Q: The starting design is a 78-residue minibinder against a phosphohydrolase from Deinococcales.

Target: MPHRTLSARIRRKVNGYRAKASRLWRSMSPDDAQPDDAWAARFLTEAEAHVYRSMDPRDRDHACRVARHLLREHPGAQSELLAAALLHDCGKSLRPYALWERVAVGLIPNRLTRLLPPLGALGIRAHHPELGARLLAHAGARPRVARLVARHHHPGGDPEAELLHLYDDQE

Starting design: MPTIEYKRSGDDYSALVYDDDGDVTLFFFTRNADGELVLDEYYKWRADDPDNFDYFGPDDVDDDRDDYEFALDALERL

Structure prediction before any mutation:
């Protein structure tokens, strides 16, 4: 059995469950988000801003809080890092459709159980860093931005990804 | 017949390779001081199965040699 393939899948699943629990708690908050999109746009290219504007207002508001916190503590932060903070949850824009489609198709053929808990939602939510990186690369975002977004749950020793991960966890 | 979408900013490169088998591979490269494109990491998944994402380091590339060489050849022409 190839050690790389099995080990990578196990690591991704464990980290995914940890991230899901935190995100589910935050998602139960009322939707009164007021993101400062004009401030955010200062750090984004046109391609990146297009992706940012497609994000749910709650995700944009969270992203602005992460970016502002990061900038306060690290005034020399590069625009790529601040852009990654603003865009780190952009893969969630793809996931609401995938979650609904997965729940409808993959859960139960039984007509009486259409209200079952979305267990697939927890699994899919673990992959939004990679989905976001794909979206950003496809949109023509700066490669460093896409890479930081891909790594924000698993920084792998990248100092900027470590900072993004740290401040994402605090907000 | 794979296709590629790529972006460069300074010395940082990203490449999306869509192969005929339905795999999508996202490569990240950095151009070093000697002018060589160095693979930093890559991610692979099925286009129709977003839950099945894997990430890899440069030491894993032998398993994905064809897609890697396709991306590298395309980027070297920049």
């Amino acid at each position: 059995m190839p050690h790389r393939t099995l080990s990578a899948r196990i690591r991704r699943k464990v980290n995914g469950y940890r991230a899901k629990a935190s995100r589910l708690w935050r998602s139960m908050s009322p939707d009164d988000a007021q993101p400062d999109d004009a401030w955010a746009a200062r750090f984004l290219t046109e391609a990146e801003a297009h992706v940012y504007r497609s994000m749910d207002p709650r995700d944009r508001d969270h992203a602005c809080r992460v970016a502002r916190h990061l900038l306060r503590e690290h005034p020399g932060a590069q625009s790529e890092l601040l852009a990654a903070a603003l865009l780190h949850d952009c893969g969630k824009s793809l996931r609401p459709y995938a979650l609904w489609e997965r729940v409808a198709v993959g859960l139960i053929p039984n007509r009486l159980t259409r209200l079952l808990p979305p267990l697939g939602a927890l699994g899919i939510r673990a992959h939004h860093p990679e989905l976001g990186a794909r979206l950003l690369a496809h949109a023509g975002a700066r490669p460093r931005v896409a890479r930081l977004v891909a790594r924000h749950h698993h920084p792998g020793g990248d100092p900027e990804a470590e900072l993004l991960h740290l401040y994402d966890d605090q907000e | 017949m794979p296709t590629i979408e790529y972006k460069r900013s300074g010395d940082d490169y990203s490449a999306l390779v869509y192969d005929d088998d339905g795999d999508v591979t996202l490569f990240f490269f950095t151009r070093n001081a000697d002018g060589e494109l160095v693979l930093d990491e890559y991610y692979k998944w099925r286009a129709d199965d977003p839950d099945n994402f894997d990430y890899f380091g440069p030491d894993d590339v032998d398993d994905d040699r064809d897609d890697y060489e396709f991306a590298l050849d395309a980027l070297e022409r920049l």

How does it sit?

A: Its β-sheet lies across the target's helices and loop from E130 to R151. Binder L16, L26 and F28 cover an alanine-rich patch, while binder D40 and E41 form salt bridges with target R147, and E41 also with R151. All structures and binding outcomes here are computed, not measured.

Q: Binder E5 grazes target H138, K7 rests on target G140 and P143, and D12 on target R144. Is predicted binding lost with E5→D/K7→S/D12→P?

A: Yes, it declines, so the starting design remains the parent, the best so far. No reliable pose emerges. Shorter side chains may give up contact and proline may distort the strand, but their effects can't be separated.

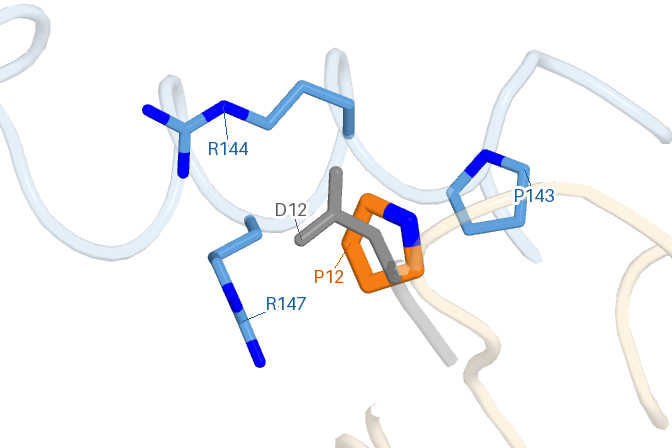
D12→P near target P143, R144 and R147, with the old side chain gray, the new one orange and target residues blue. Here and below, any dashes link polar atoms that lie close in one sampled model; the text counts only contacts that most of the models share.

Q: Binder F28 lies against target A146 and R147. Is F28→I a gain or a loss, in your view?

A: Seemingly a loss in predicted binding, with no trustworthy placement. Branched isoleucine probably can't cover this patch as the flat ring does.

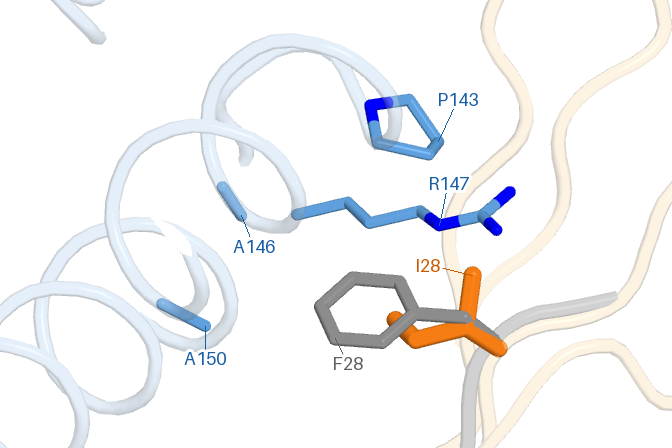
F28→I beside target P143, A146, R147 and A150.

Q: Binder E41 pairs with target R147 and R151. Tell me if E41→W compromises binding.

A: It doesn't; it greatly strengthens predicted binding, and this mutant becomes the parent. The binder shifts, setting W41 against target R147 and A150. Binder S9 gains a hydrogen bond to target R144's backbone, and neighboring packing rearranges. The broad ring and new seating may outweigh the lost salt bridges.

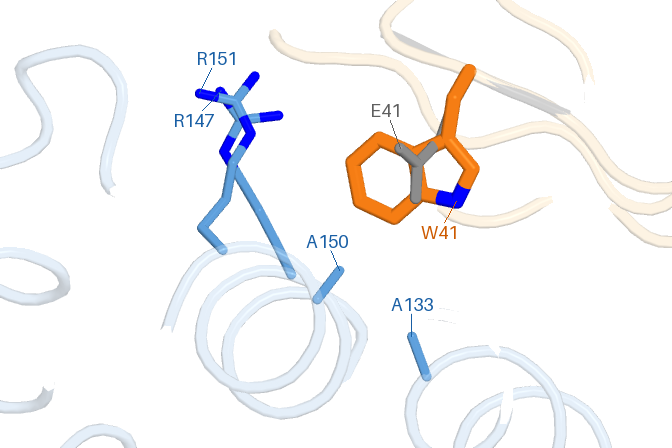
E41→W among target A133, R147, A150 and R151.

Q: Binder Y55 now touches target E130, while Y6 and E69 have no lasting target contact. Is binding lost with Y6→E/Y55→R/E69→D?

A: No, a gain is predicted, and all three are carried forward. None of the new side chains holds a steady contact, but the pose moves: binder Y18 hydrogen-bonds to target H138, and F28 returns to target R147. The contacts don't reveal which mutation helps.

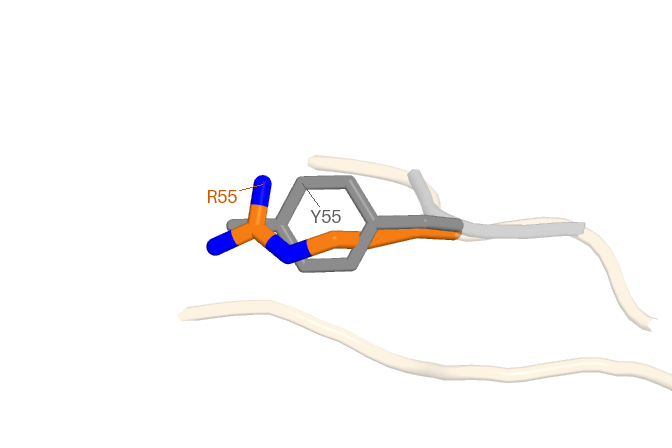
Y55→R, with no target residue close enough to be drawn.

Q: Binder S9 meets target R142 and the R144 backbone, S14 meets target P143, and F28 covers target A146 and R147. Would you call S9→R/S14→A/F28→Y a gain or a loss?

A: A large predicted loss, with no dependable pose. Arginine may be repelled by the target's arginines, or tyrosine's hydroxyl may fit poorly, but neither is tested alone.

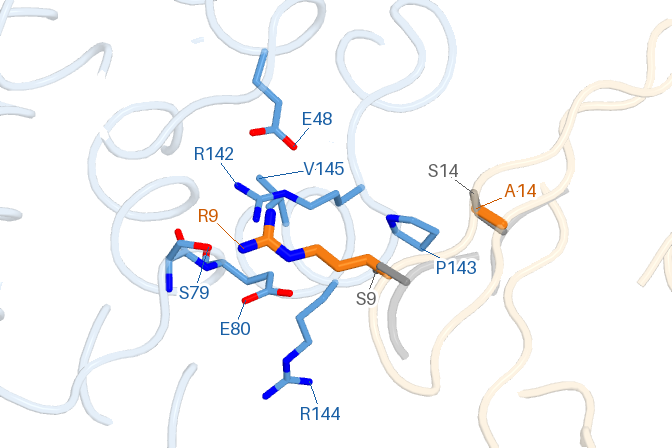
S9→R/S14→A near target R142, P143, R144 and V145.

Q: Binder K7 contacts target G140 and P143, R8 brushes that proline, and L26 sits on target R134 and A137. Tell me if K7→R/R8→Y/L26→A compromises binding.

A: Yes, modelled binding is badly compromised, and the placement is uncertain. Trimming leucine could leave a gap in the nonpolar contact, though the other mutations may contribute.

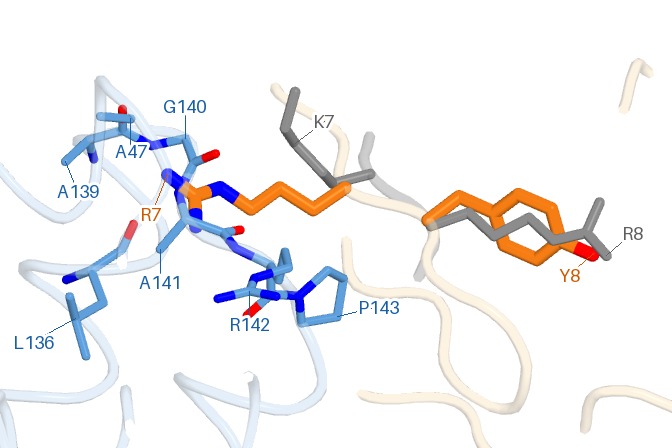
K7→R/R8→Y by target G140, A141, R142 and P143.

Q: Binder Y18 hydrogen-bonds to target H138, T30 skims target R147, and F53 leans on target E130, L131 and R134. Is binding lost with Y18→N/T30→Y/F53→K?

A: Yes, predicted binding declines steeply, leaving no convincing pose. Removing two contacting rings and putting lysine near target R134 are plausible causes.

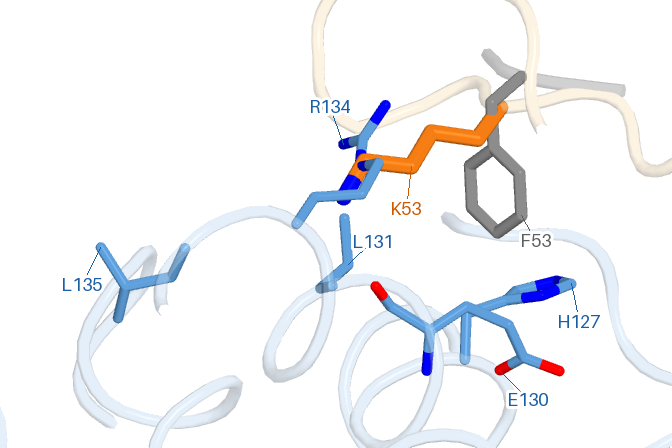
F53→K alongside target H127, E130, L131 and R134.

Q: Binder S14 touches target P143, L26 touches target R134 and A137, and F28 target A146 and R147. Is S14→N/L26→F/F28→T a gain or a loss?

A: Seemingly a heavy loss, and the prediction can't place the binder reliably. Losing F28's ring echoes the isoleucine mutant, although larger residues at 14 and 26 could also crowd the interface.

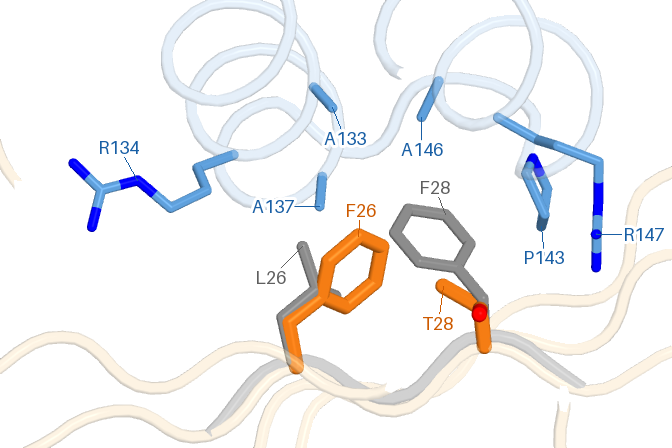
L26→F/F28→T facing target A133, R134, A137, A146 and R147.

Q: Binder Y13 just reaches target P143. F29's backbone hydrogen-bonds to target R147, which also pairs with binder D40. Tell me if Y13→L/F29→L/D40→N compromises binding.

A: Yes, severely, in the prediction, and no clear pose remains. Asparagine lacks the charge for that salt bridge, and replacing two aromatics might unsettle the binder's fold.

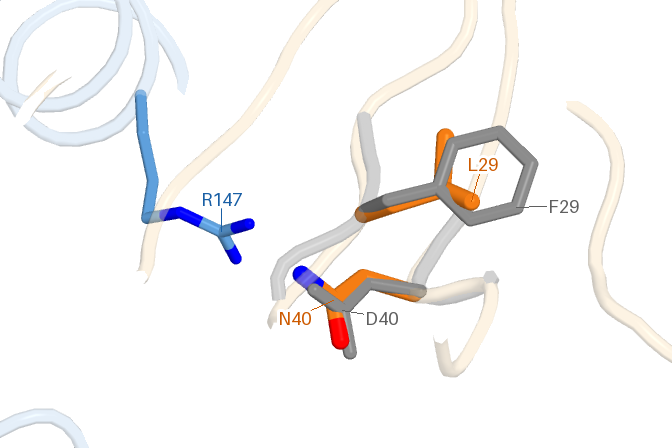
F29→L/D40→N near target R147.

Q: Binder D12 lies against target P143 and R144 and pairs with R147, an arginine that binder F28 and the F29 backbone also contact. Is binding lost with D12→W/F28→K/F29→D?

A: Yes, computed binding falls sharply, so the parent again stays. There is no firm pose to inspect, but removing an acid at 12 and adding lysine at 28 probably suits this positive surface poorly.

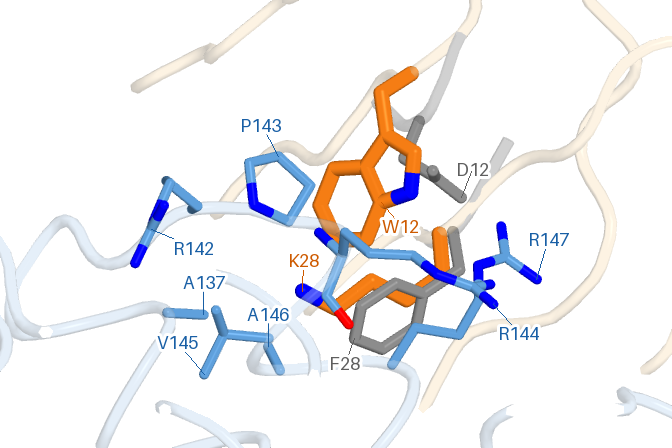
D12→W/F28→K near target P143, R144, A146 and R147.

Q: Binder W41 currently rests on target R147 and R151. Is W41→E, restoring the original residue, a gain or a loss?

A: Seemingly a large gain in predicted binding, making this the parent. E41 recovers both salt bridges and the pose shifts. Binder E5 hydrogen-bonds to target H138, and K7 to target G140's backbone, while S9 loses its hydrogen bond and D12 its salt bridge.

Both directions of this swap are thus favored, in different parents. The intervening Y6→E/Y55→R/E69→D may change which residue fits, or the predictions may vary with the pose; the contacts don't settle it.

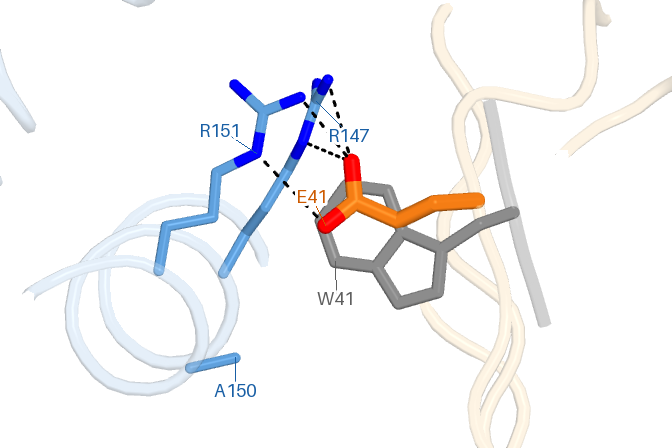
W41→E beside target R147, A150 and R151.

Q: Binder D12 still touches target R144. Tell me if D12→Q compromises binding.

A: Yes, expected binding is greatly compromised, with no reliable placement. Aspartate's charge may matter beside the target's arginines even without a salt bridge, or its short side chain may suit the local backbone. Either fits the losing mutants with proline or tryptophan here.

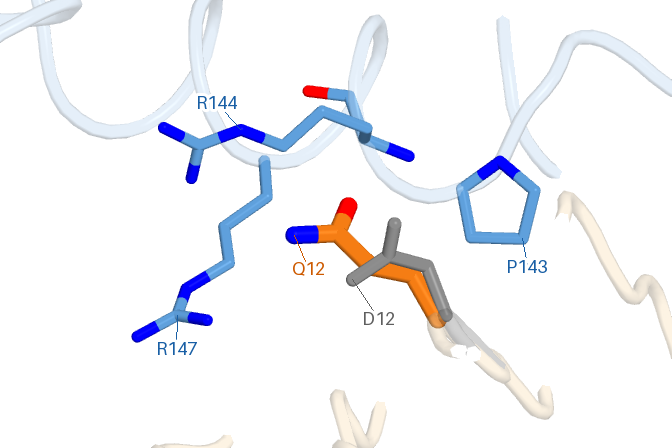
D12→Q near target P143, R144 and R147.

Q: Binder S14 sits against target P143. Is binding lost with S14→R?

A: Yes, predicted binding drops far below the parent's, and the pose is unresolved. A long, positive side chain probably clashes here. Smallness alone may not suffice, since alanine, like asparagine, appears only in a losing combination.

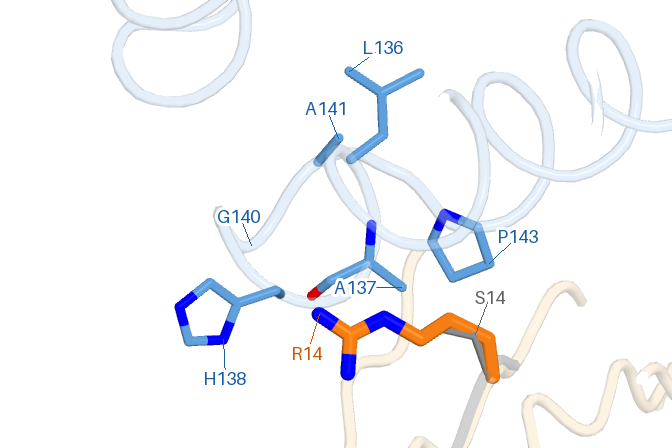
S14→R near target A137, G140, A141 and P143.

Q: Binder E5 lies against target H138 and hydrogen-bonds to it. Is E5→V a gain or a loss?

A: Seemingly neither; the prediction is a wash, and the parent keeps E5. Valine still touches H138 without the hydrogen bond, suggesting that bond is dispensable. Binder K7 also loses contact with target A141.

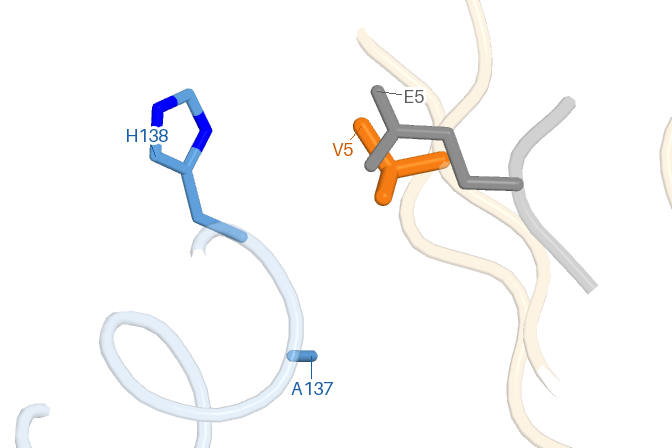
E5→V beside target A137 and H138.

Q: Binder P50, in a loop, makes only glancing contact with target L131. Tell me if P50→D compromises binding.

A: No, predicted binding is intact but about the same, so P50 stays. D50 forms a salt bridge with target R134. Competition from water, or a looser loop without proline, may cancel the benefit.

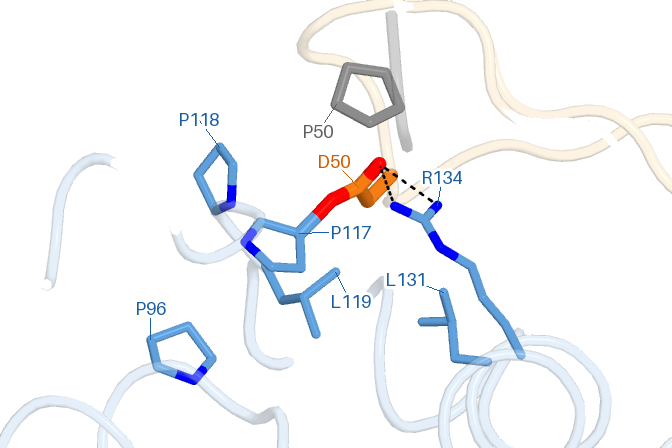
P50→D with target residues including L131 and R134.

Q: Which design comes out best overall?

A: The parent that emerges from W41→E: MPTIEEKRSGDDYSALVYDDDGDVTLFFFTRNADGELVLDEYYKWRADDPDNFDRFGPDDVDDDRDDYDFALDALERL

It is predicted to bind far better than the start, with a confidently modelled interface, yet differs only by Y6→E/Y55→R/E69→D. Their direct contacts don't explain the gain; binder R55 even lies near the like-charged target R151.

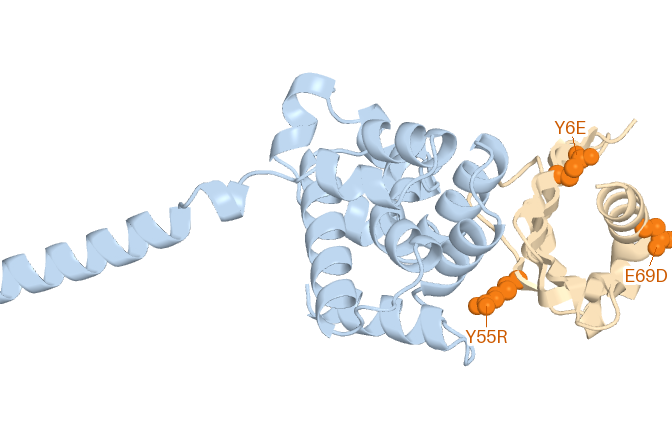
The whole final complex, with the target pale blue, the binder pale orange and side chains that differ from the start as orange spheres.

Q: What does this target want from a binder?

A: The predictions favor a sheet with a nonpolar center and acids facing the target's arginines. Single mutations give the clearest support for binder F28's ring on target A146 and R147, aspartate at 12 beside target R144, and compact serine at 14 against target P143.

The best model also sets binder L16 and L26 on target A137 and A133, with Y43, W45 and F53 around target E130. Binder K7 hydrogen-bonds to target G140's backbone and Y18 to target H138, though none of these is tested alone. Binder D40 and E41 pair with target R147, and E41 with R151, but the preference at 41 varies with the parent.

The predictions favor keeping those features and avoiding a bulky positive residue at 14, loss of the acid at 12, or loss of the ring at 28. Positions 5 and 50 appear more tolerant, and an extra hydrogen bond or salt bridge there brings no clear predicted gain.